# Nanobody substitutions against a DUF4224 protein

The target is a DUF4224 domain-containing protein from Pseudomonadaceae.

Target sequence: MMLLTPEEVADLTGYRKHSAQIRWLDAQQIPYLVGGDGRAKVLRAPLIERLGGSYAQLSTEQEPQLRLDRVQPSKR

Starting nanobody, numbered sequentially along the chain: QVQLQESGGGLVQAGGSLRLSCAASGSISDFNVVGWYRQAPGKQRELVAVIVNGLKIYADSVKGRFTISRDNAKNTVYLQMDSLRPEDTAVYYCNALKFGDSDVQYWGQGTQVTVSS

In silico complex, binder last:
Amino acid sequence: MMLLTPEEVADLTGYRKHSAQIRWLDAQQIPYLVGGDGRAKVLRAPLIERLGGSYAQLSTEQEPQLRLDRVQPSKR
Amino acid sequence: QVQLQESGGGLVQAGGSLRLSCAASGSISDFNVVGWYRQAPGKQRELVAVIVNGLKIYADSVKGRFTISRDNAKNTVYLQMDSLRPEDTAVYYCNALKFGDSDVQYWGQGTQVTVSS
């Protein structure tokens, strides 16, 4: 997928509130666009390149959250 | 300031399993990224698996076979490697990265994993 999912953005930033996610992304200088729904849209490739990886060789999985997600593949 | 120490590498037959551990020491606790890279002879170092805050990222070549985890109380990162293949043979490096105006990155010494056919 070209974009992180909303749950992946929440896992990445540690926030559920869109404005908090955006402030965090700004503070870390991670590129994003704001969609018509007010959500941050984060591209996978720039994130992975900052981590020193190749986008074509990588996939992402969300870390399970104890209180949220006991059945595949969600967290709370 | 931060020292990373890998353990758990070794020789294993194809189809086998190993568990790598990376213990962090020092005064820094605010890493955004912790994880594992590997480098095979004559190849570029590549990302294997990382945790970015709560988000896990795996290389496609290891997805479904490797599992990264973190024990915050022990300041330790683990890589469970199952269904090992000869092409997984490499030196595995622990890595920690803190985002900022200039990213700060620390590497372990590496641990050899050798998978025989």

All structures and binding outcomes here are computational predictions, and none has been measured.

## Design 1: p.Leu55Tyr + p.Ser102Arg

Due to p.Leu55Tyr + p.Ser102Arg, the predicted interaction is reinforced. In the binder's CDR2, Leu55 packs against target Glu8, Asp11 and Leu12. Tyr55 keeps these contacts, reaches target Leu4 and Leu47, and hydrogen-bonds to Arg44 as the pose shifts. A large ring with a polar tip plausibly suits this mixed surface. Neither residue at binder position 102 makes steady contact, but the substitutions are not tested separately. This design becomes the parent, the basis for further substitutions.

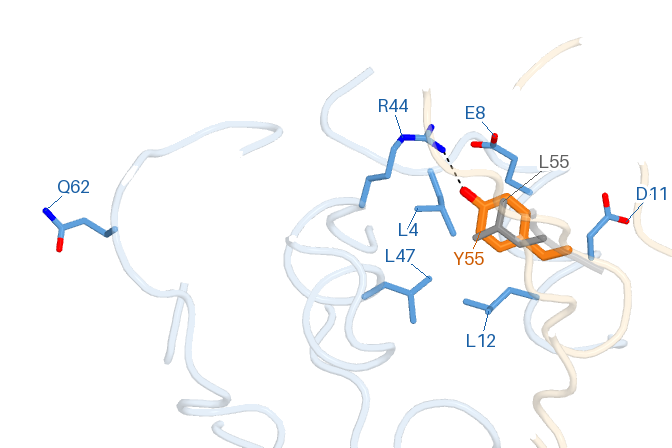
p.Leu55Tyr, with the old side chain gray, the new one orange, and target residues including Leu4, Leu12 and Arg44 blue. Dashes in these pictures mark polar contacts in a single prediction; only those that persist from model to model count as bonds in the text.

## Design 2: p.Phe99Gln + p.Asp103Tyr

The p.Phe99Gln + p.Asp103Tyr form is predicted to grip the target far less tightly. In the parent's CDR3, Phe99 rests against target Gln28, Ile30, Arg50 and Leu51, while Asp103 forms a salt bridge with Arg50. The variant cannot be placed reliably, perhaps because it removes a hydrophobic anchor and a charge pair together. The parent stays.

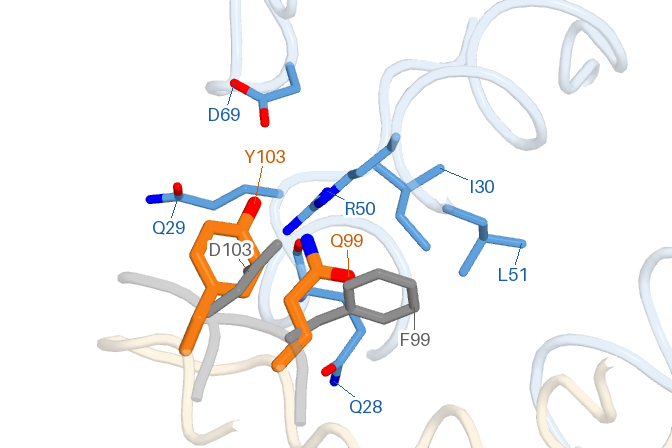
p.Phe99Gln + p.Asp103Tyr overlaid on the parent's pose, near target Gln28, Ile30, Arg50 and Leu51.

## Design 3: p.Asn32His + p.Gly100Glu

With p.Asn32His + p.Gly100Glu, predicted binding suffers severely. The parent's Asn32, in CDR1, only grazes target Trp24 and Gln28, and its Gly100 brushes Ala27, Gln28 and Gln29. No dependable pose emerges for the variant, and such light contacts do not explain the loss. Both substitutions are dropped.

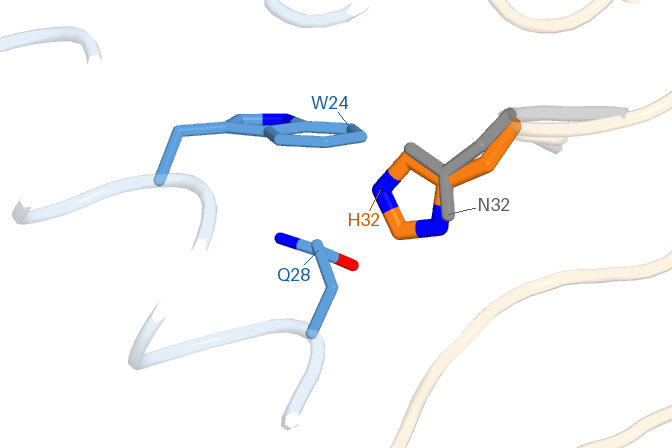
p.Asn32His overlaid on the parent's pose, beside target Trp24 and Gln28.

## Design 4: p.Phe99Gln + p.Asp103Asn

Due to p.Phe99Gln + p.Asp103Asn, the modelled interaction is undermined. In a shifted pose, binder Gln99 hydrogen-bonds to target Gln28 and Tyr55 but lacks the phenylalanine's packing on Ile30, Arg50 and Leu51. Binder Asn103 has no steady partner. The new hydrogen bonds apparently cannot repay the lost packing and salt bridge, and the parent stands.

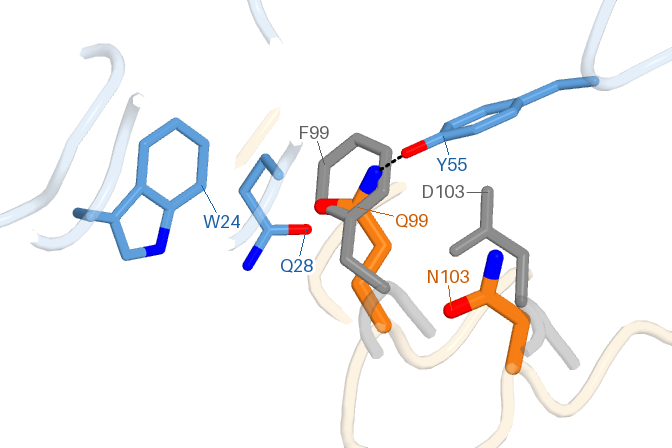
p.Phe99Gln + p.Asp103Asn, with the parent overlaid on the new pose, near target Trp24, Gln28 and Tyr55.

## Design 5: p.Leu97Phe

The p.Leu97Phe form is expected to grip less tightly. The parent's Leu97, in CDR3, has no lasting target contact, whereas Phe97 packs on target Ser54. A small polar residue may offer the ring little, though the contact alone does not account for the decline. Leucine stays.

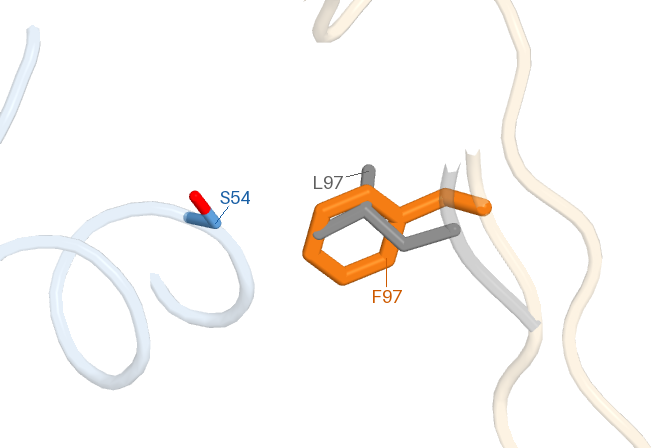
p.Leu97Phe beside target Ser54, with the parent overlaid on the new pose.

## Design 6: p.Gly54Ala

With p.Gly54Ala, predicted binding improves. Binder Gly54 makes a backbone-to-backbone hydrogen bond with target Asp11. Ala54 preserves it in a shifted pose and adds packing on the same residue. The methyl group may fill a small gap or steady CDR2. This is the new parent.

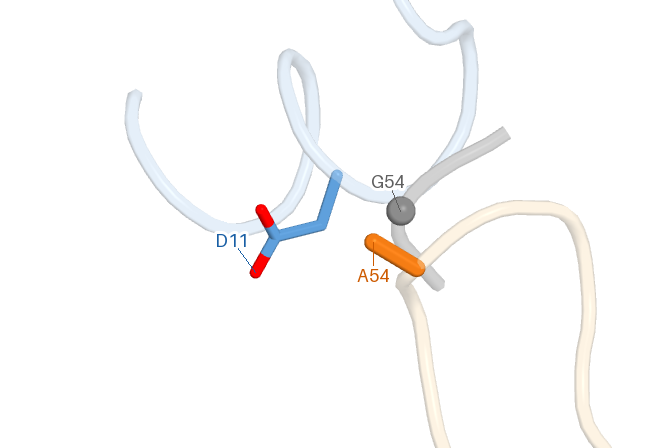
p.Gly54Ala beside target Asp11.

## Design 7: p.Val34Leu + p.Asp101Leu

Due to p.Val34Leu + p.Asp101Leu, the computed interaction is reinforced. Binder position 101 trades a hydrogen bond to target Gln29 for packing against it, while binder Ile57 loses contact with target Ile48. Binder position 34 has no steady contact before or after. Leucine may be easier to bury than aspartate, or Leu34 may act indirectly. Both are carried forward.

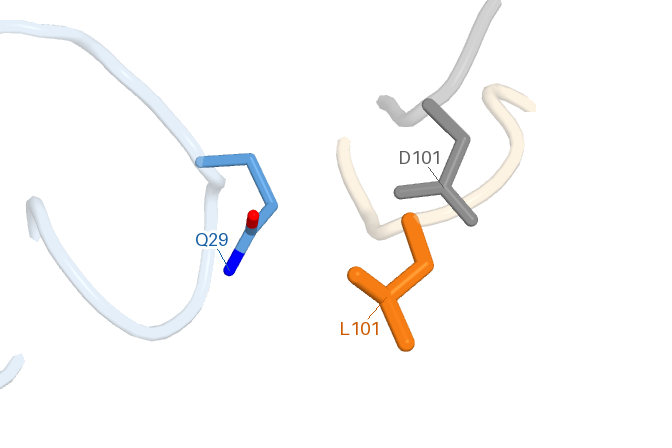
p.Asp101Leu beside target Gln29.

## Design 8: p.Val50Leu + p.Asp103Asn

The p.Val50Leu + p.Asp103Asn form is predicted to hold the target less tightly. Binder Leu50 packs on target Leu51 as valine does, but Asn103 merely grazes target Arg50. The pose moves, and despite new contacts elsewhere, binder Tyr37 and Leu47 lose their hold on target Leu51. Either substitution could contribute, and neither is kept.

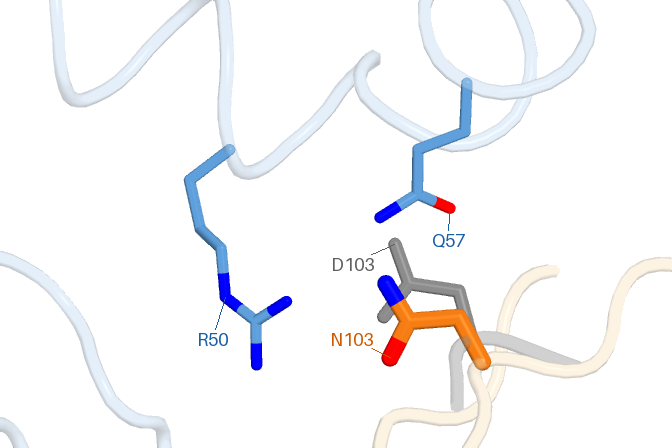
p.Asp103Asn near target Arg50 and Gln57, with the parent overlaid on the new pose.

## Design 9: p.Asp103Asn

With p.Asp103Asn alone, predicted binding suffers. The pose shifts, and the binder's salt bridge to target Arg50 becomes a hydrogen bond. Asparagine is nearly the same size as aspartate, so the negative charge probably matters. Asp103 is retained.

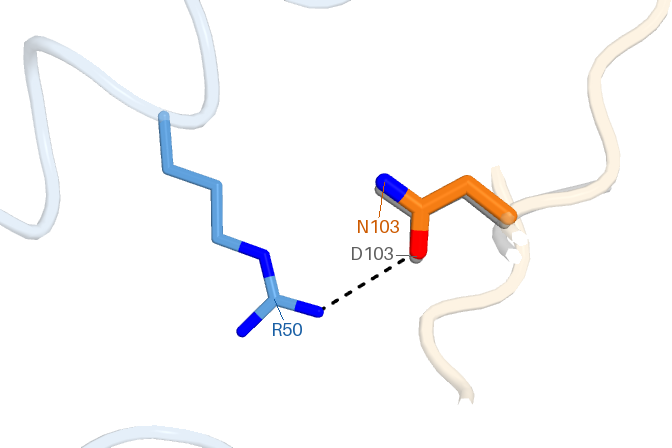
p.Asp103Asn beside target Arg50, with the parent overlaid on the new pose.

## Design 10: p.Asp103Glu

Due to p.Asp103Glu, the modelled interaction is undermined. Binder Glu103 keeps the salt bridge to target Arg50, but the pose shifts. Charge alone therefore seems insufficient, and the extra methylene may alter the spacing or add flexibility. The parent is unchanged.

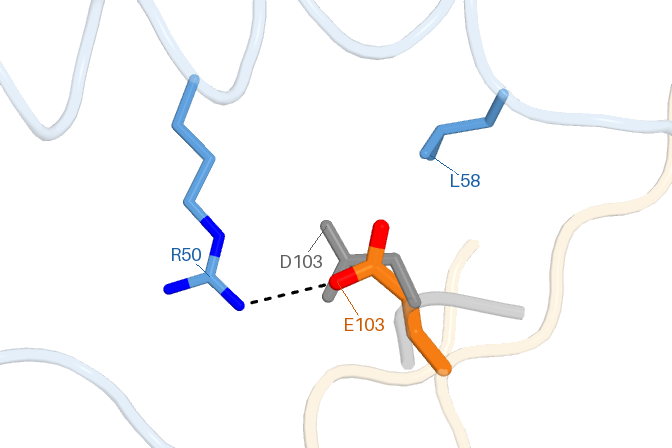
p.Asp103Glu near target Arg50 and Leu58, with the parent overlaid on the new pose.

## Design 11: p.Asn32Val + p.Val52Arg

The p.Asn32Val + p.Val52Arg form has a weaker predicted grip. Both new residues pack on target Trp24. Binder Arg52 also keeps valine's contact with target Leu12 and hydrogen-bonds to the backbone of Leu12 and Thr13. However, the pose shifts, breaking the bonds from binder Ala54 to target Asp11 and binder Tyr55 to target Arg44. These losses may outweigh the gains, and the pair is discarded.

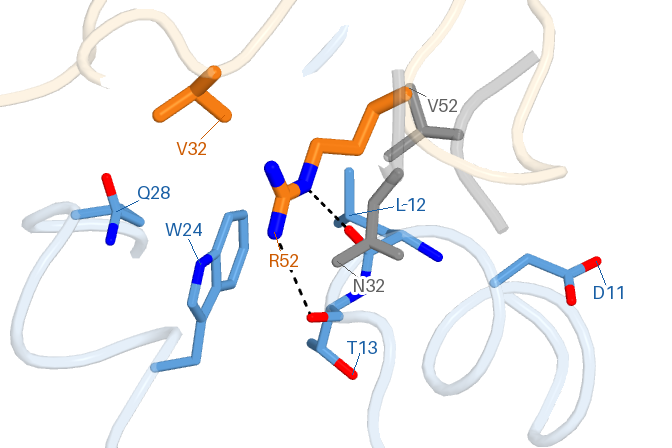
p.Asn32Val + p.Val52Arg near target Leu12, Thr13 and Trp24.

## Design 12: p.Asn32Asp + p.Leu101Arg

With p.Asn32Asp + p.Leu101Arg, expected binding suffers. Binder position 32 still only skims target Trp24, and now Gln28, while Arg101 packs on target Gln29 as leucine does. Neither new charge finds a salt bridge, which may make shedding water costly. The parent remains.

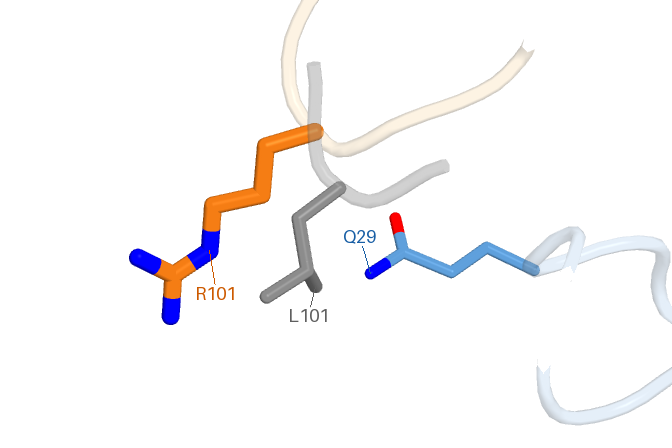
p.Leu101Arg beside target Gln29.

## Design 13: p.Leu101Gly + p.Asp103Glu

Due to p.Leu101Gly + p.Asp103Glu, the predicted interaction weakens. In a shifted pose, binder Gly101 replaces packing on target Gln29 with a backbone hydrogen bond, and Glu103 keeps the bridge to target Arg50. Glu103 is unfavorable by itself, so the glycine's effect is unclear. Neither is adopted.

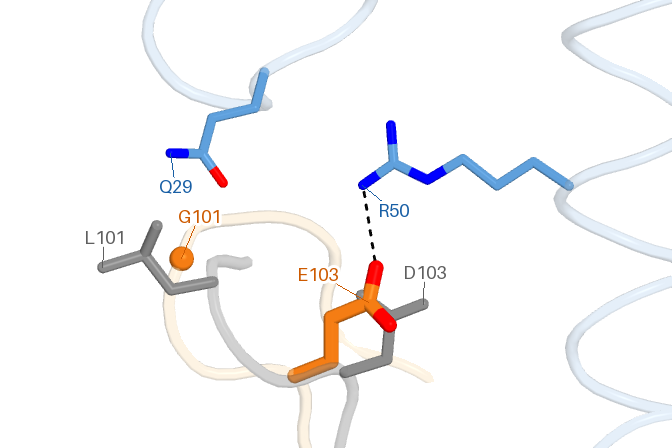
p.Leu101Gly + p.Asp103Glu near target Gln29 and Arg50, with the parent overlaid on the new pose.

## Design 14: p.Leu101Tyr

The p.Leu101Tyr form is predicted to grip about as tightly as the parent. The pose shifts and binder Tyr101 only brushes target Gln29, suggesting that leucine's close packing there is dispensable. Leu101 stays.

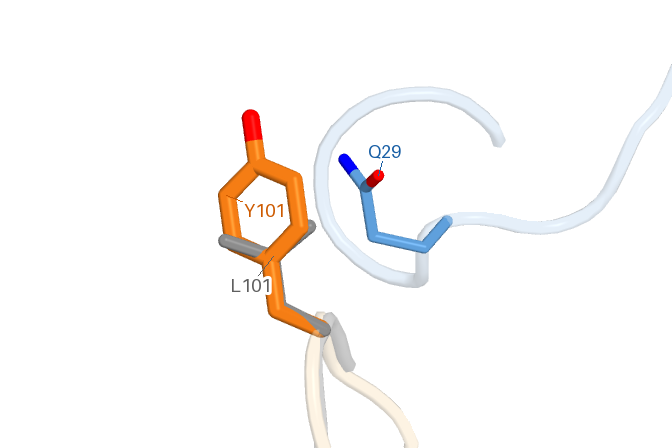
p.Leu101Tyr beside target Gln29, with the parent overlaid on the new pose.

## Design 15: p.Phe99Met + p.Gly100Trp

With p.Phe99Met + p.Gly100Trp, computed binding suffers sharply. Binder Met99 only grazes target Gln28 and Tyr55, giving up the phenylalanine's broad packing. Binder Trp100 packs on target Gln28, and the backbone hydrogen bond at position 100 moves there from Arg50. The salt bridge from binder Asp103 also breaks. CDR3 appears to be dislodged, and both substitutions are dropped.

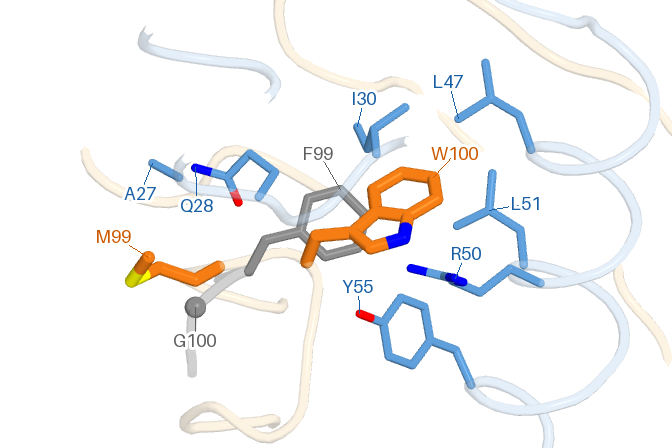
p.Phe99Met + p.Gly100Trp near target Gln28, Ile30, Arg50 and Tyr55, with the parent overlaid on the new pose.

## Design 16: p.Gly100Phe

Due to p.Gly100Phe, the modelled interaction is undermined. The binder's backbone hydrogen bond again moves from target Arg50 to Gln28, and binder Phe99 and Asp103 both lose contact with Arg50. Bulk at position 100 thus seems enough to displace the loop. Glycine is kept.

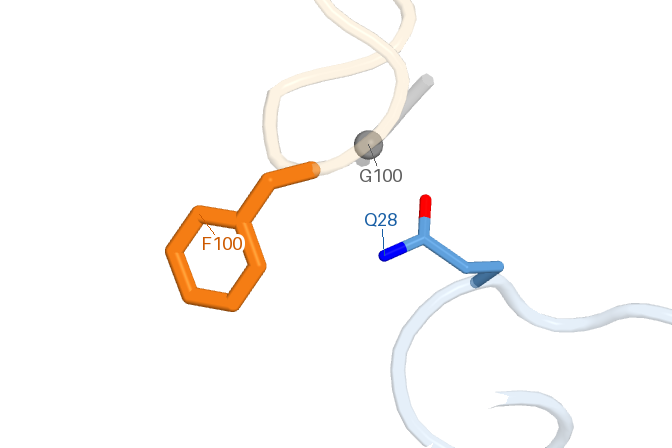
p.Gly100Phe beside target Gln28, with the parent overlaid on the new pose.

## Design 17: p.Val52Ile

The p.Val52Ile form is predicted to grip more tightly. Binder Ile52 keeps valine's packing on target Leu12 and reaches Trp24. As the pose adjusts, binder Asn53 gains packing on target Leu12 and a hydrogen bond to the Thr13 backbone. One extra carbon seems to fill this hydrophobic site without the disruption seen in the Arg52 design. This becomes the parent.

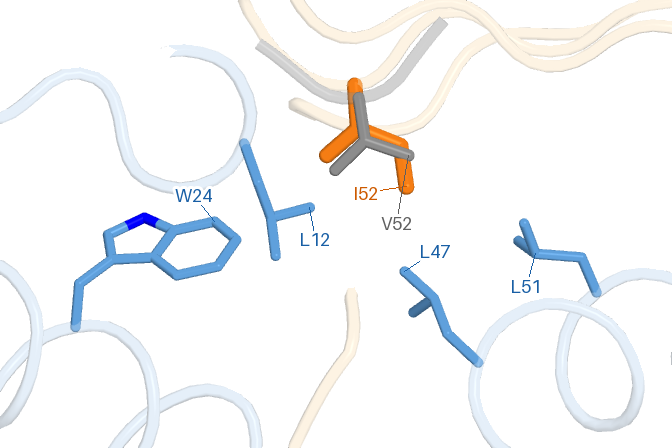
p.Val52Ile near target Leu12 and Trp24, with the parent overlaid on the new pose.

## Design 18: p.Ala54Tyr + p.Asp103Val

With p.Ala54Tyr + p.Asp103Val, predicted binding suffers. Binder Tyr54 keeps alanine's contacts with target Asp11 and adds Gly14. Binder Val103 gives up the bridge to target Arg50 and only skims Glu61 in the shifted pose. The lost bridge is a likely cause, though Tyr54 is not tested alone. The parent stands.

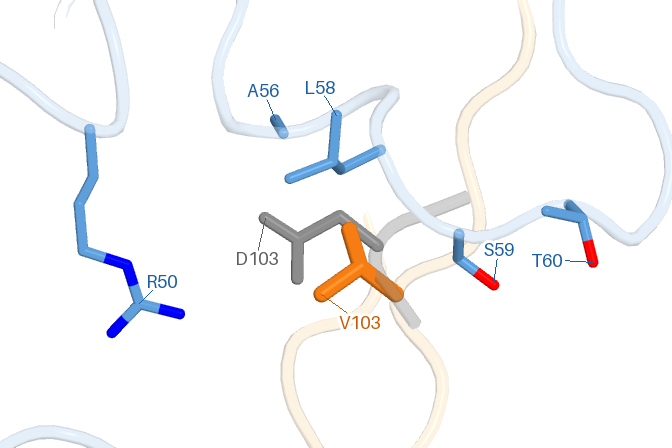
p.Asp103Val near target Arg50, Ala56 and Leu58.

## Design 19: p.Gly100Tyr

Due to p.Gly100Tyr, the expected interaction weakens. Where the parent's glycine touches the target lightly, Tyr100 packs on target Ala27 and makes a backbone hydrogen bond to Gln28. The pose shifts, costing the bridge from binder Asp103 to target Arg50 and the bond from binder Asn53 to target Thr13. A ring here again seems to displace more valuable contacts, so glycine stays.

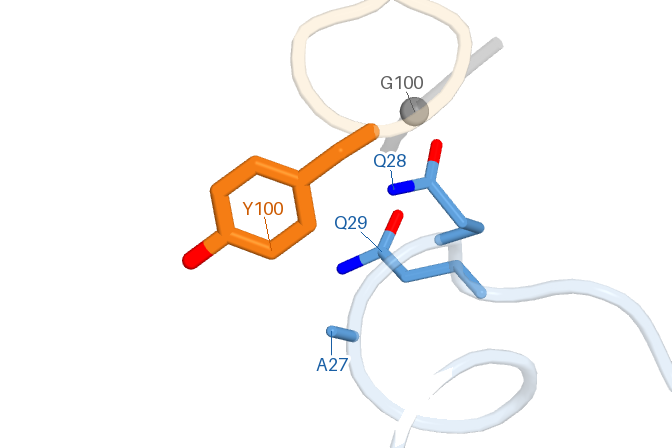
p.Gly100Tyr near target Ala27, Gln28 and Gln29.

## The resulting binder

Design 17 is the best overall, with a confidently modelled interface and far better predicted binding than the starting nanobody. It carries p.Val34Leu + p.Val52Ile + p.Gly54Ala + p.Leu55Tyr + p.Asp101Leu + p.Ser102Arg.

Its sequence: QVQLQESGGGLVQAGGSLRLSCAASGSISDFNVLGWYRQAPGKQRELVAVIINAYKIYADSVKGRFTISRDNAKNTVYLQMDSLRPEDTAVYYCNALKFGLRDVQYWGQGTQVTVSS

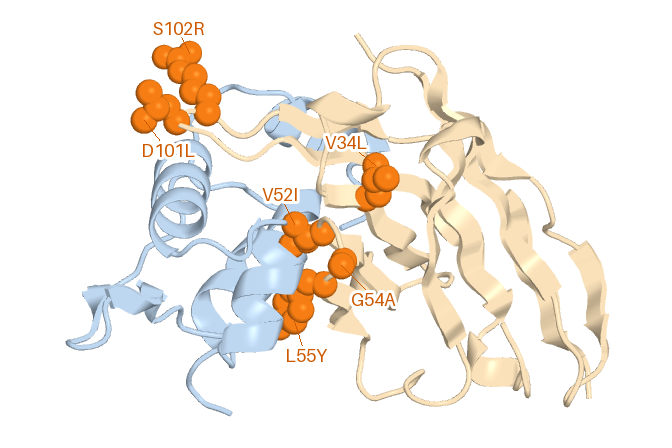
The whole final complex, with the target pale blue, the binder pale orange, and side chains that differ from the start as orange spheres.

## What the target wants

In CDR2, the predictions favor snug packing that preserves backbone hydrogen bonds. Binder Ile52 meets target Leu12 and Trp24, Asn53 bonds to the Leu12 and Thr13 backbone, and Ala54 sits against Asp11. Binder Tyr55 covers the surface around target Leu4 and Leu12 and bonds to Arg44.

In CDR3, they favor an aromatic Phe99 against target Gln28, Ile30, Leu47, Arg50 and Leu51, glycine at binder position 100, and the short acidic Asp103 opposite target Arg50. Binder position 101 accepts leucine or tyrosine. Completing the interface, binder Tyr37, Leu47 and Val50 hold target Leu51, while binder Arg45 and Trp107 pack on target Tyr55.

The predictions argue against rings at binder positions 97 and 100, and against neutralizing or lengthening Asp103. Replacing binder Phe99 or Asn32, or placing arginine at 52 or 101, also fares poorly, though only paired substitutions test these. A new contact is seldom worth the loss of an established one.